The target is a DUF3006 family protein from Natronomonas: MTLLSGSAVAADAGDTAVVDQVGEEYALIFVEEGGQQEGRLVETTELPEEGRHANAVLREVDGEWTYDEAETERRYEAAQSRFDELSEDL

The starting binder is a 117-residue nanobody: QVQLVESGGGLVQAGDSLRLSCAASGRSMSRYIMGWFRQAPGKERERVASINMTGDKTDYADSVKGRFTISRDNAKRTLYLQMNTLKPEDTAVYYCAAADIFLNPYWGQGTQVTVSS

The two are predicted to dock like this:
Amino acid sequence: MTLLSGSAVAADAGDTAVVDQVGEEYALIFVEEGGQQEGRLVETTELPEEGRHANAVLREVDGEWTYDEAETERRYEAAQSRFDELSEDL
Amino acid sequence: QVQLVESGGGLVQAGDSLRLSCAASGRSMSRYIMGWFRQAPGKERERVASINMTGDKTDYADSVKGRFTISRDNAKRTLYLQMNTLKPEDTAVYYCAAADIFLNPYWGQGTQVTVSS
């Protein structure tokens, strides 16, 4: 049962969240579940330092939020591409 | 989640300058890629300029490069379009737009810009 190392096992099925605002003491994040988003206020120090900015994508691993840089960059690129195509949808 | 209201349009002469503003309310503006689109009568809406969440990356349609400047002030919740050396071809309704990382687009109602020769 060595595959439980690295916290990628389905039993941890950790949530994904996107940072909305970061204050001095508290940050507002939006936790994603089944295509829905739920706002949650957390202490800023509970966030990884690299993820203390708007639009940072966080993954929950063993009860802690970790910064997912690759997914953050991927979502930014998708949003930019969608934005560039808005005129085609009209 | 975000509401956008454009202002600053009007009637000007070719060669004039005009600055458009877009006021954002609701959620923080810093989470959105933002930009300006325009639509002239009988034409498809086209992208004029875009600016990323932090303001350090911008892009422009070829037809406006060197004449228009997009900027944002997240603290004042305002997006701007400085339009210099206006031409009759710039006549259109100008729309403020925003898109978040969840790919939801938001649009303002538009402001008319008319450039006479």
């Amino acid at each position: 049962m060595t595959l439980l190392s690295g916290s990628a096992v389905a039993a941890d099925a950790g949530d994904t969240a996107v940072v909305d605002q970061v204050g001095e003491e508290y940050a507002l994040i939006f936790v994603e579940e089944g295509g829905q988003q739920e706002g949650r206020l957390v202490e800023t120090t509970e966030l990884p330092e690299e993820g203390r900015h708007a639009n940072a994508v966080l993954r929950e691993v063993d009860g802690e939020w970790t910064y997912d840089e690759a997914e953050t960059e991927r979502r930014y690129e998708a949003a930019q591409s969608r934005f560039d195509e808005l005129s085609e949808d009209l | 989640q975000v509401q956008l209201v454009e202002s600053g349009g009007g009637l000007v002469q070719a060669g004039d300058s005009l600055r458009l503003s877009c006021a954002a309310s609701g959620r923080s503006m810093s989470r959105y890629i933002m930009g300006w689109f325009r639509q002239a009568p009988g034409k498809e809406r086209e992208r004029v300029a875009s600016i990323n969440m932090t303001g350090d990356k911008t892009d422009y349609a070829d037809s406006v490069k060197g004449r228009f400047t997009i900027s944002r002030d997240n603290a004042k919740r305002t997006l701007y379009l400085q339009m210099n050396t206006l031409k009759p071809e710039d006549t259109a309704v100008y729309y403020c737009a925003a898109a978040d990382i969840f790919l939801n687009p938001y649009w303002g109602q538009g402001t008319q810009v008319t450039v006479s020769s």

The site has two parts. A helical stretch of the target, from Arg75 to Ser87, meets all three CDRs and the framework, with target Phe83 surrounded by binder Ile33, Phe37, Ser50, Ala97 and Ala99. The target's strands present Asp20 to the arginines of CDR1, and Val18, Glu32, Gln37 and Asn55 to CDR3. Numbering is sequential along each chain and follows no antibody scheme.

All structures and binding outcomes here are computed, not measured. Each round tests one binder mutation against the baseline, the best design so far.

## Round 1: F102M

Phe102, in the binder's CDR3, rests against target Val18, Glu32 and Gln37. In short, F102M likely means worse binding. The model cannot place the variant reliably, but a flexible methionine may cover this patch less well than a flat ring.

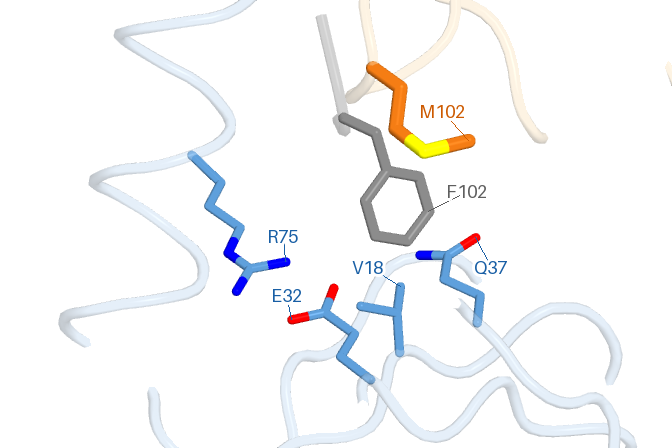
F102M beside target Val18, Glu32, Gln37 and Arg75, with the old side chain gray, the new one orange and target residues blue. Dashes in these pictures mark polar contacts in a single prediction; the description keeps to bonds found in a majority of the models.

## Round 2: G35S

Gly35 of CDR1 only grazes target Phe83. The G35S variant is predicted to be a weaker binder than the baseline. Its position on the target is uncertain; there may be little room here for a side chain.

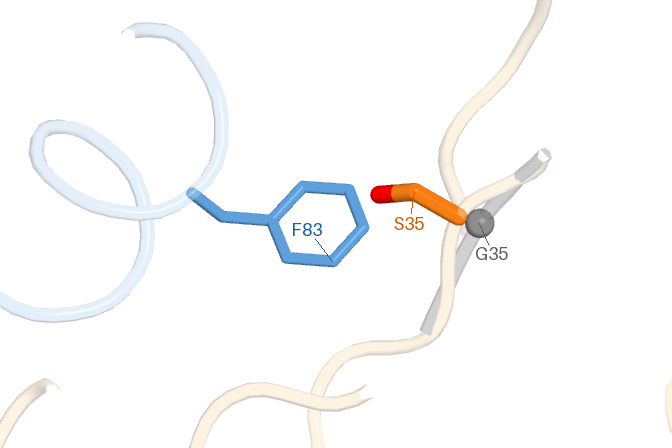
G35S, laid onto the earlier design's pose, near target Phe83.

## Round 3: F102D

Aspartate replaces the binder ring that lies against target Val18, Glu32 and Gln37. According to the prediction, F102D makes the binder worse at holding the target. No dependable structure emerges, though losing the ring and putting negative charge near target Glu32 could both hurt.

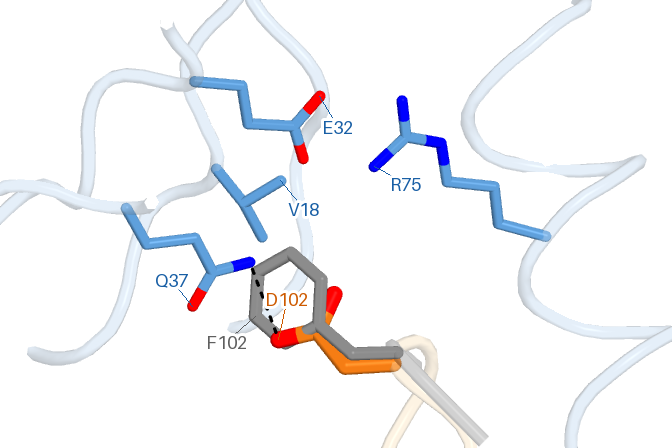
F102D with target Val18, Glu32, Gln37 and Arg75.

## Round 4: A98K

Ala98 of CDR3 makes marginal contact with target Phe83. The computed verdict on A98K is detrimental. The new contacts are unresolved, but a long, charged lysine may not fit at the base of the loop.

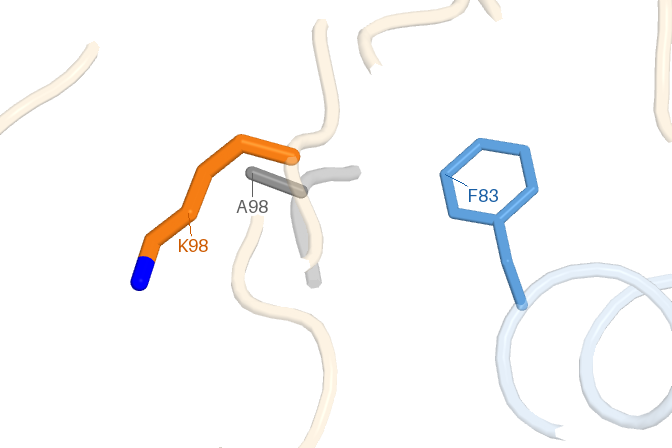
A98K near target Phe83.

## Round 5: F102L

Leucine offers a branched hydrocarbon where binder Phe102 meets target Val18, Glu32 and Gln37. In the model, F102L appears to compromise binding. With no clear binding geometry, the tentative inference is that hydrophobicity alone cannot replace the aromatic ring.

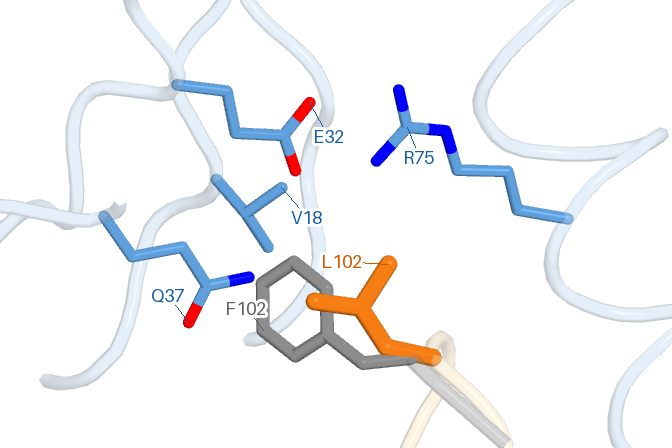
F102L with target Val18, Glu32, Gln37 and Arg75.

## Round 6: S50T

Ser50 of CDR2 sits against target Phe83. If S50T is made, binding is likely to be poorer. The complex is not reliably modelled, but the extra methyl group could crowd the target's ring. The starting design remains the baseline.

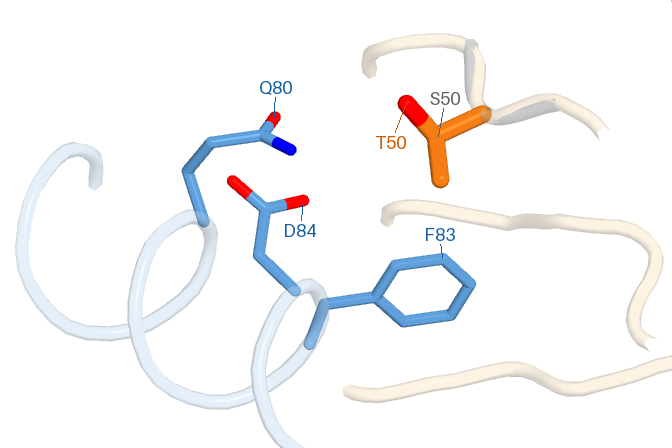
S50T, laid onto the earlier design's pose, with target Gln80, Phe83 and Asp84.

## Round 7: M53F

Met53 of CDR2 leans on target Tyr76. In short, M53F likely means far better binding, and it is carried forward.

Binder Phe53 meets the same tyrosine, plausibly with a broader, more rigid face. Elsewhere, binder Arg47 gains contact with target Phe83 and binder Pro105 with target Arg82, while binder Arg27 leaves target Phe30, suggesting that the nanobody settles a little differently.

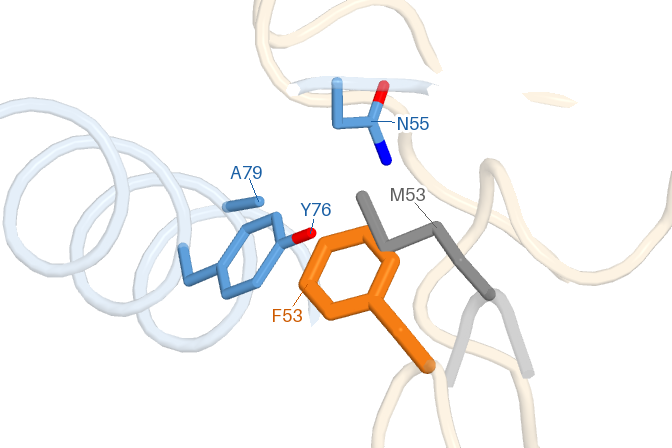
M53F with target Asn55, Tyr76 and Ala79.

## Round 8: L103Q

Leu103 of CDR3 contacts target Ala78 and Arg82, with a backbone hydrogen bond to the latter. The L103Q variant is predicted to be a far weaker binder than the baseline. It has no trustworthy placement; a polar amide probably suits the alanine and the arginine's hydrocarbon stem poorly.

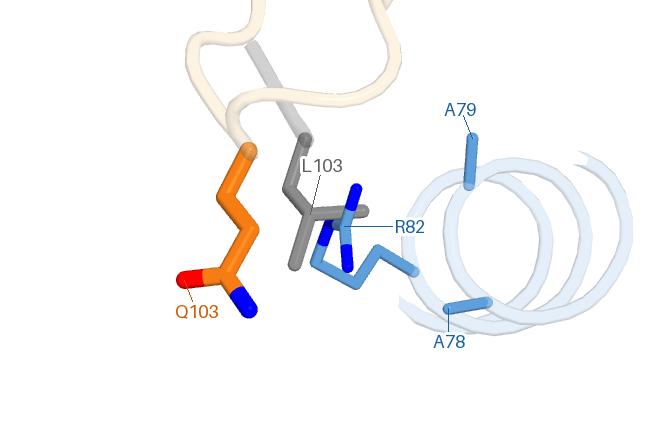
L103Q with target Ala78, Ala79 and Arg82.

## Round 9: S28P

Ser28 of CDR1 has no consistent contact with the target. According to the prediction, S28P makes the binder better at holding the target, so it joins M53F in the baseline.

Binder Pro28 lies against target Asp20 and Gln21. Binder Ser30 and Arg31 gain hydrogen bonds to target Asn55, the first a backbone bond, and Arg31 adds packing against target Asp20. Proline restricts the backbone and may hold CDR1 in a suitable shape.

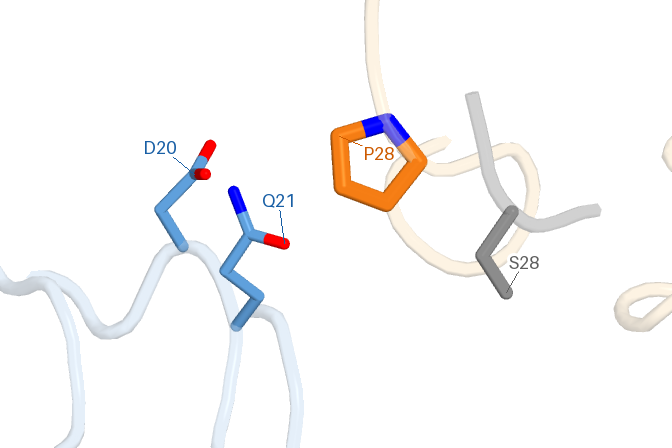
S28P with target Asp20 and Gln21.

## Round 10: F102Y

In the current baseline, binder Phe102 rests on target Val18. The computed verdict on F102Y is beneficial, and the mutation is kept.

Binder Tyr102 lies against target Glu32 and Gln37 instead, and hydrogen bonds to Glu32. Unlike methionine, aspartate and leucine, tyrosine preserves the ring, and its hydroxyl probably helps by giving the carboxylate a partner.

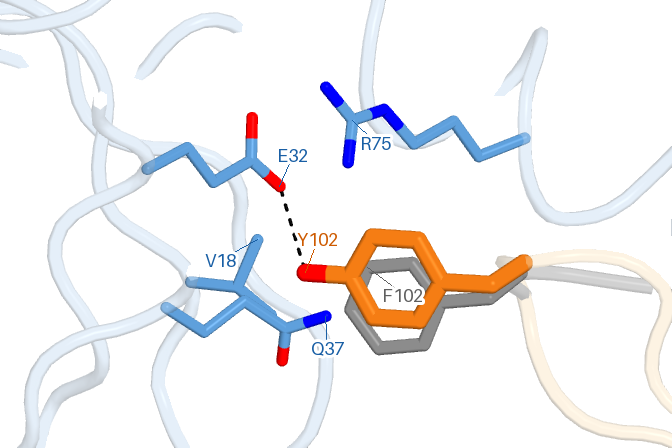
F102Y with target Val18, Glu32, Gln37 and Arg75.

## Round 11: L103G

Glycine removes the binder side chain that covers target Ala78 and Arg82. In the model, L103G appears to compromise binding.

The backbone hydrogen bond survives, so lost packing is a likely cause. Binder Pro105 also leaves target Arg82, and binder Arg47 loses a salt bridge to target Asp84, although binder Ile101 gains contact with target Tyr76.

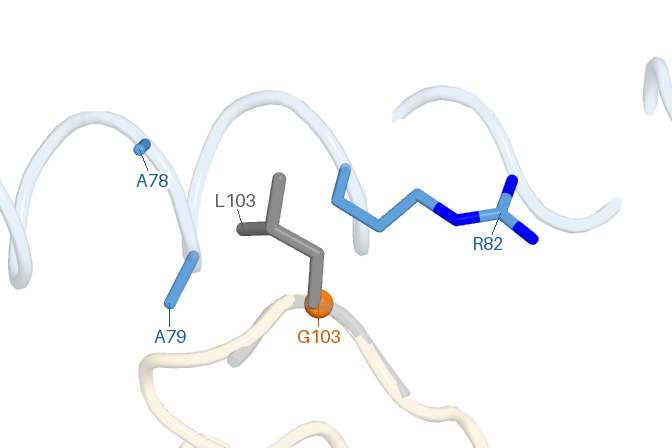
L103G with target Ala78, Ala79 and Arg82.

## Round 12: S30R

Ser30 of CDR1 makes a backbone hydrogen bond to target Asn55. If S30R is made, binding is likely to be comparable. The bond persists, presumably because it does not depend on the binder's side chain. Binder Arg27 adds packing against target Asp20 without evident benefit, and the baseline keeps serine.

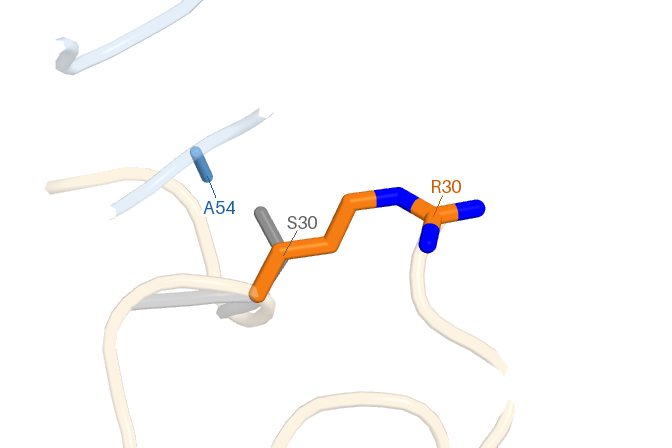
S30R near target Ala54.

## Round 13: G35R

Arginine replaces the binder glycine at the edge of target Phe83. In short, G35R likely means far worse binding. The model settles on no clear arrangement, consistent with too much bulk and charge in a tight hydrophobic space.

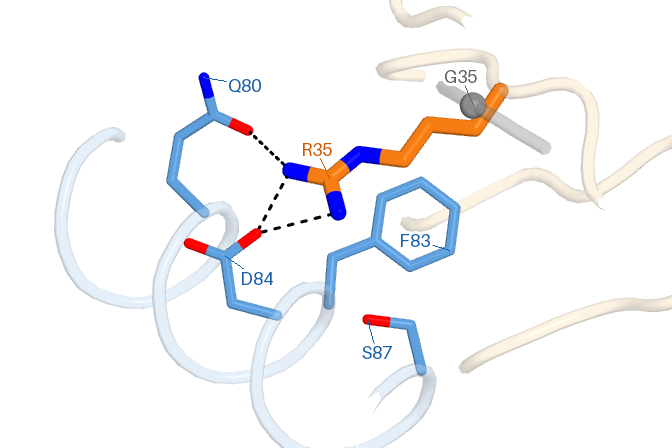
G35R with target Gln80, Phe83, Asp84 and Ser87.

## Round 14: L103I

Binder Leu103, which touches target Ala78 and Arg82, is exchanged for its isomer. The L103I variant is predicted to be a weaker binder than the baseline.

Isoleucine touches both residues but loses the backbone hydrogen bond to target Arg82, and the salt bridge from binder Arg47 to target Asp84 disappears. Branching closer to the backbone may shift the loop.

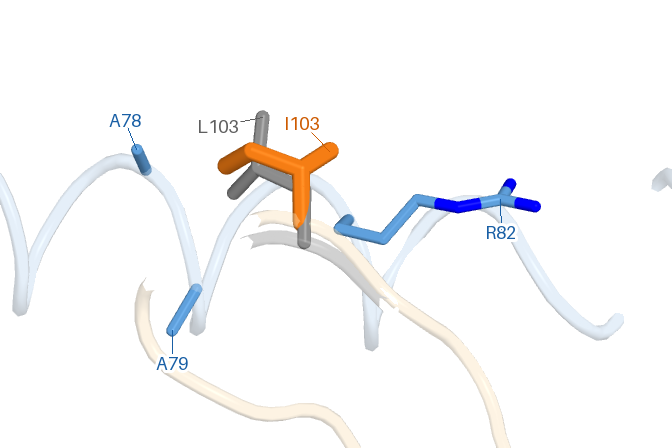
L103I with target Ala78, Ala79 and Arg82.

## Round 15: G35S

Binder Gly35, still brushing target Phe83, becomes serine again, now alongside S28P+M53F+F102Y. According to the prediction, G35S makes the binder far worse at holding the target.

Binder Ser35 presses on target Phe83, while binder Ser50 loses contact with it. Binder Ile33 reaches target Tyr76, and binder Leu103 reaches target Ala79. The serine may push the target's ring out of its seat, a cost the added contacts do not repay.

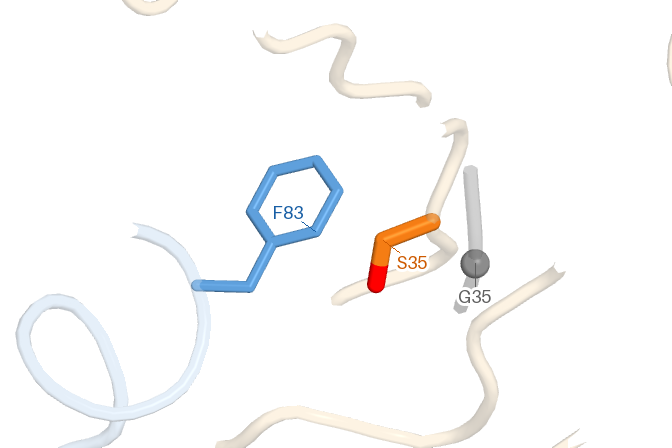
G35S beside target Phe83.

## Round 16: D100F

Asp100 of CDR3 makes only glancing contact with target Ala79. The computed verdict on D100F is strongly detrimental. The variant cannot be placed with confidence, and the contacts do not explain so large an effect; the aspartate may support the loop's shape.

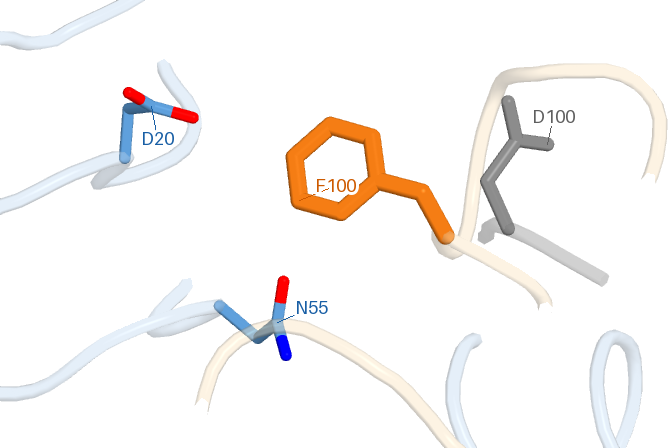
D100F with target Asp20 and Asn55.

## Round 17: F53L

Binder Phe53 now contacts both Asn55 and Tyr76 of the target. In the model, F53L appears to compromise binding severely. Leucine reaches only Tyr76, and binder Ser30 loses its backbone hydrogen bond to target Asn55. The ring may be needed to span the two target residues.

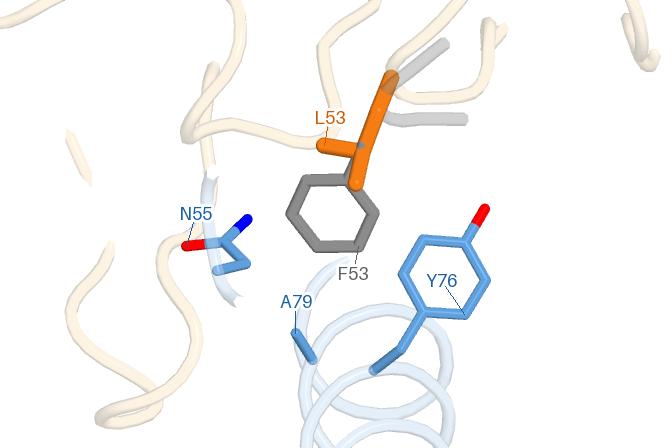
F53L with target Asn55, Tyr76 and Ala79.

## Round 18: F53I

Isoleucine replaces the same binder ring between target Asn55 and Tyr76. If F53I is made, binding is likely to be poorer. Isoleucine keeps only the Tyr76 contact, and binder Arg47 loses its salt bridge to target Asp84. Like methionine and leucine, it seems a poor substitute for an aromatic face.

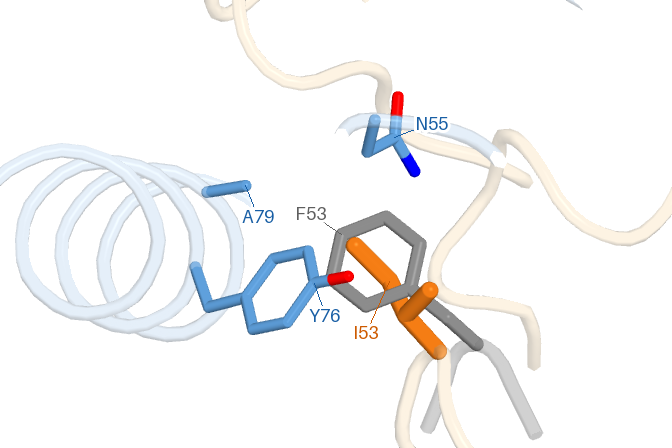
F53I with target Asn55, Tyr76 and Ala79.

## The resulting design

The best design is S28P+M53F+F102Y, predicted to bind far better than the start through a confidently modelled interface: QVQLVESGGGLVQAGDSLRLSCAASGRPMSRYIMGWFRQAPGKERERVASINFTGDKTDYADSVKGRFTISRDNAKRTLYLQMNTLKPEDTAVYYCAAADIYLNPYWGQGTQVTVSS

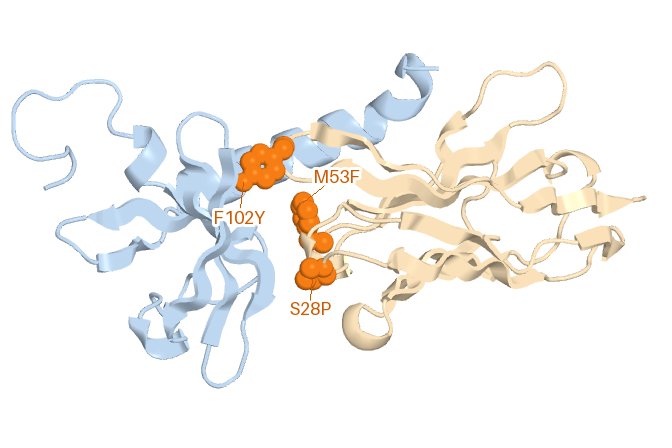
The final complex, with the target pale blue, the binder pale orange and the side chains that differ from the start as orange spheres.

Along the target's helical stretch, the predictions favor a close, largely hydrophobic fit. Binder Ile33, Phe37, Arg47, Ser50, Ala97 and Ala99 enclose target Phe83, and Arg47 also pairs with target Asp84. Binder Phe37, Pro105 and Trp107 cover target Leu86. Of the residues tried, phenylalanine is preferred at binder position 53, spanning target Tyr76 and Asn55, and leucine at 103, against target Ala78 and Arg82.

On the strands, the predictions favor polar partners and a well-defined loop. Binder Arg27 and Arg31 supply positive charge for target Asp20, with proline at position 28 packed alongside. Binder Ser30 and Arg31 hydrogen bond to target Asn55, and binder position 102 does best with an aromatic ring that can donate a hydrogen bond to target Glu32.

The predictions disfavor added bulk at binder positions 35, 50 and 98 near target Phe83, nonaromatic residues at 53 and 102, and phenylalanine in place of Asp100. Binder Gly35, Ala98 and Asp100 hardly touch the target, yet every replacement tried for them is predicted to weaken binding.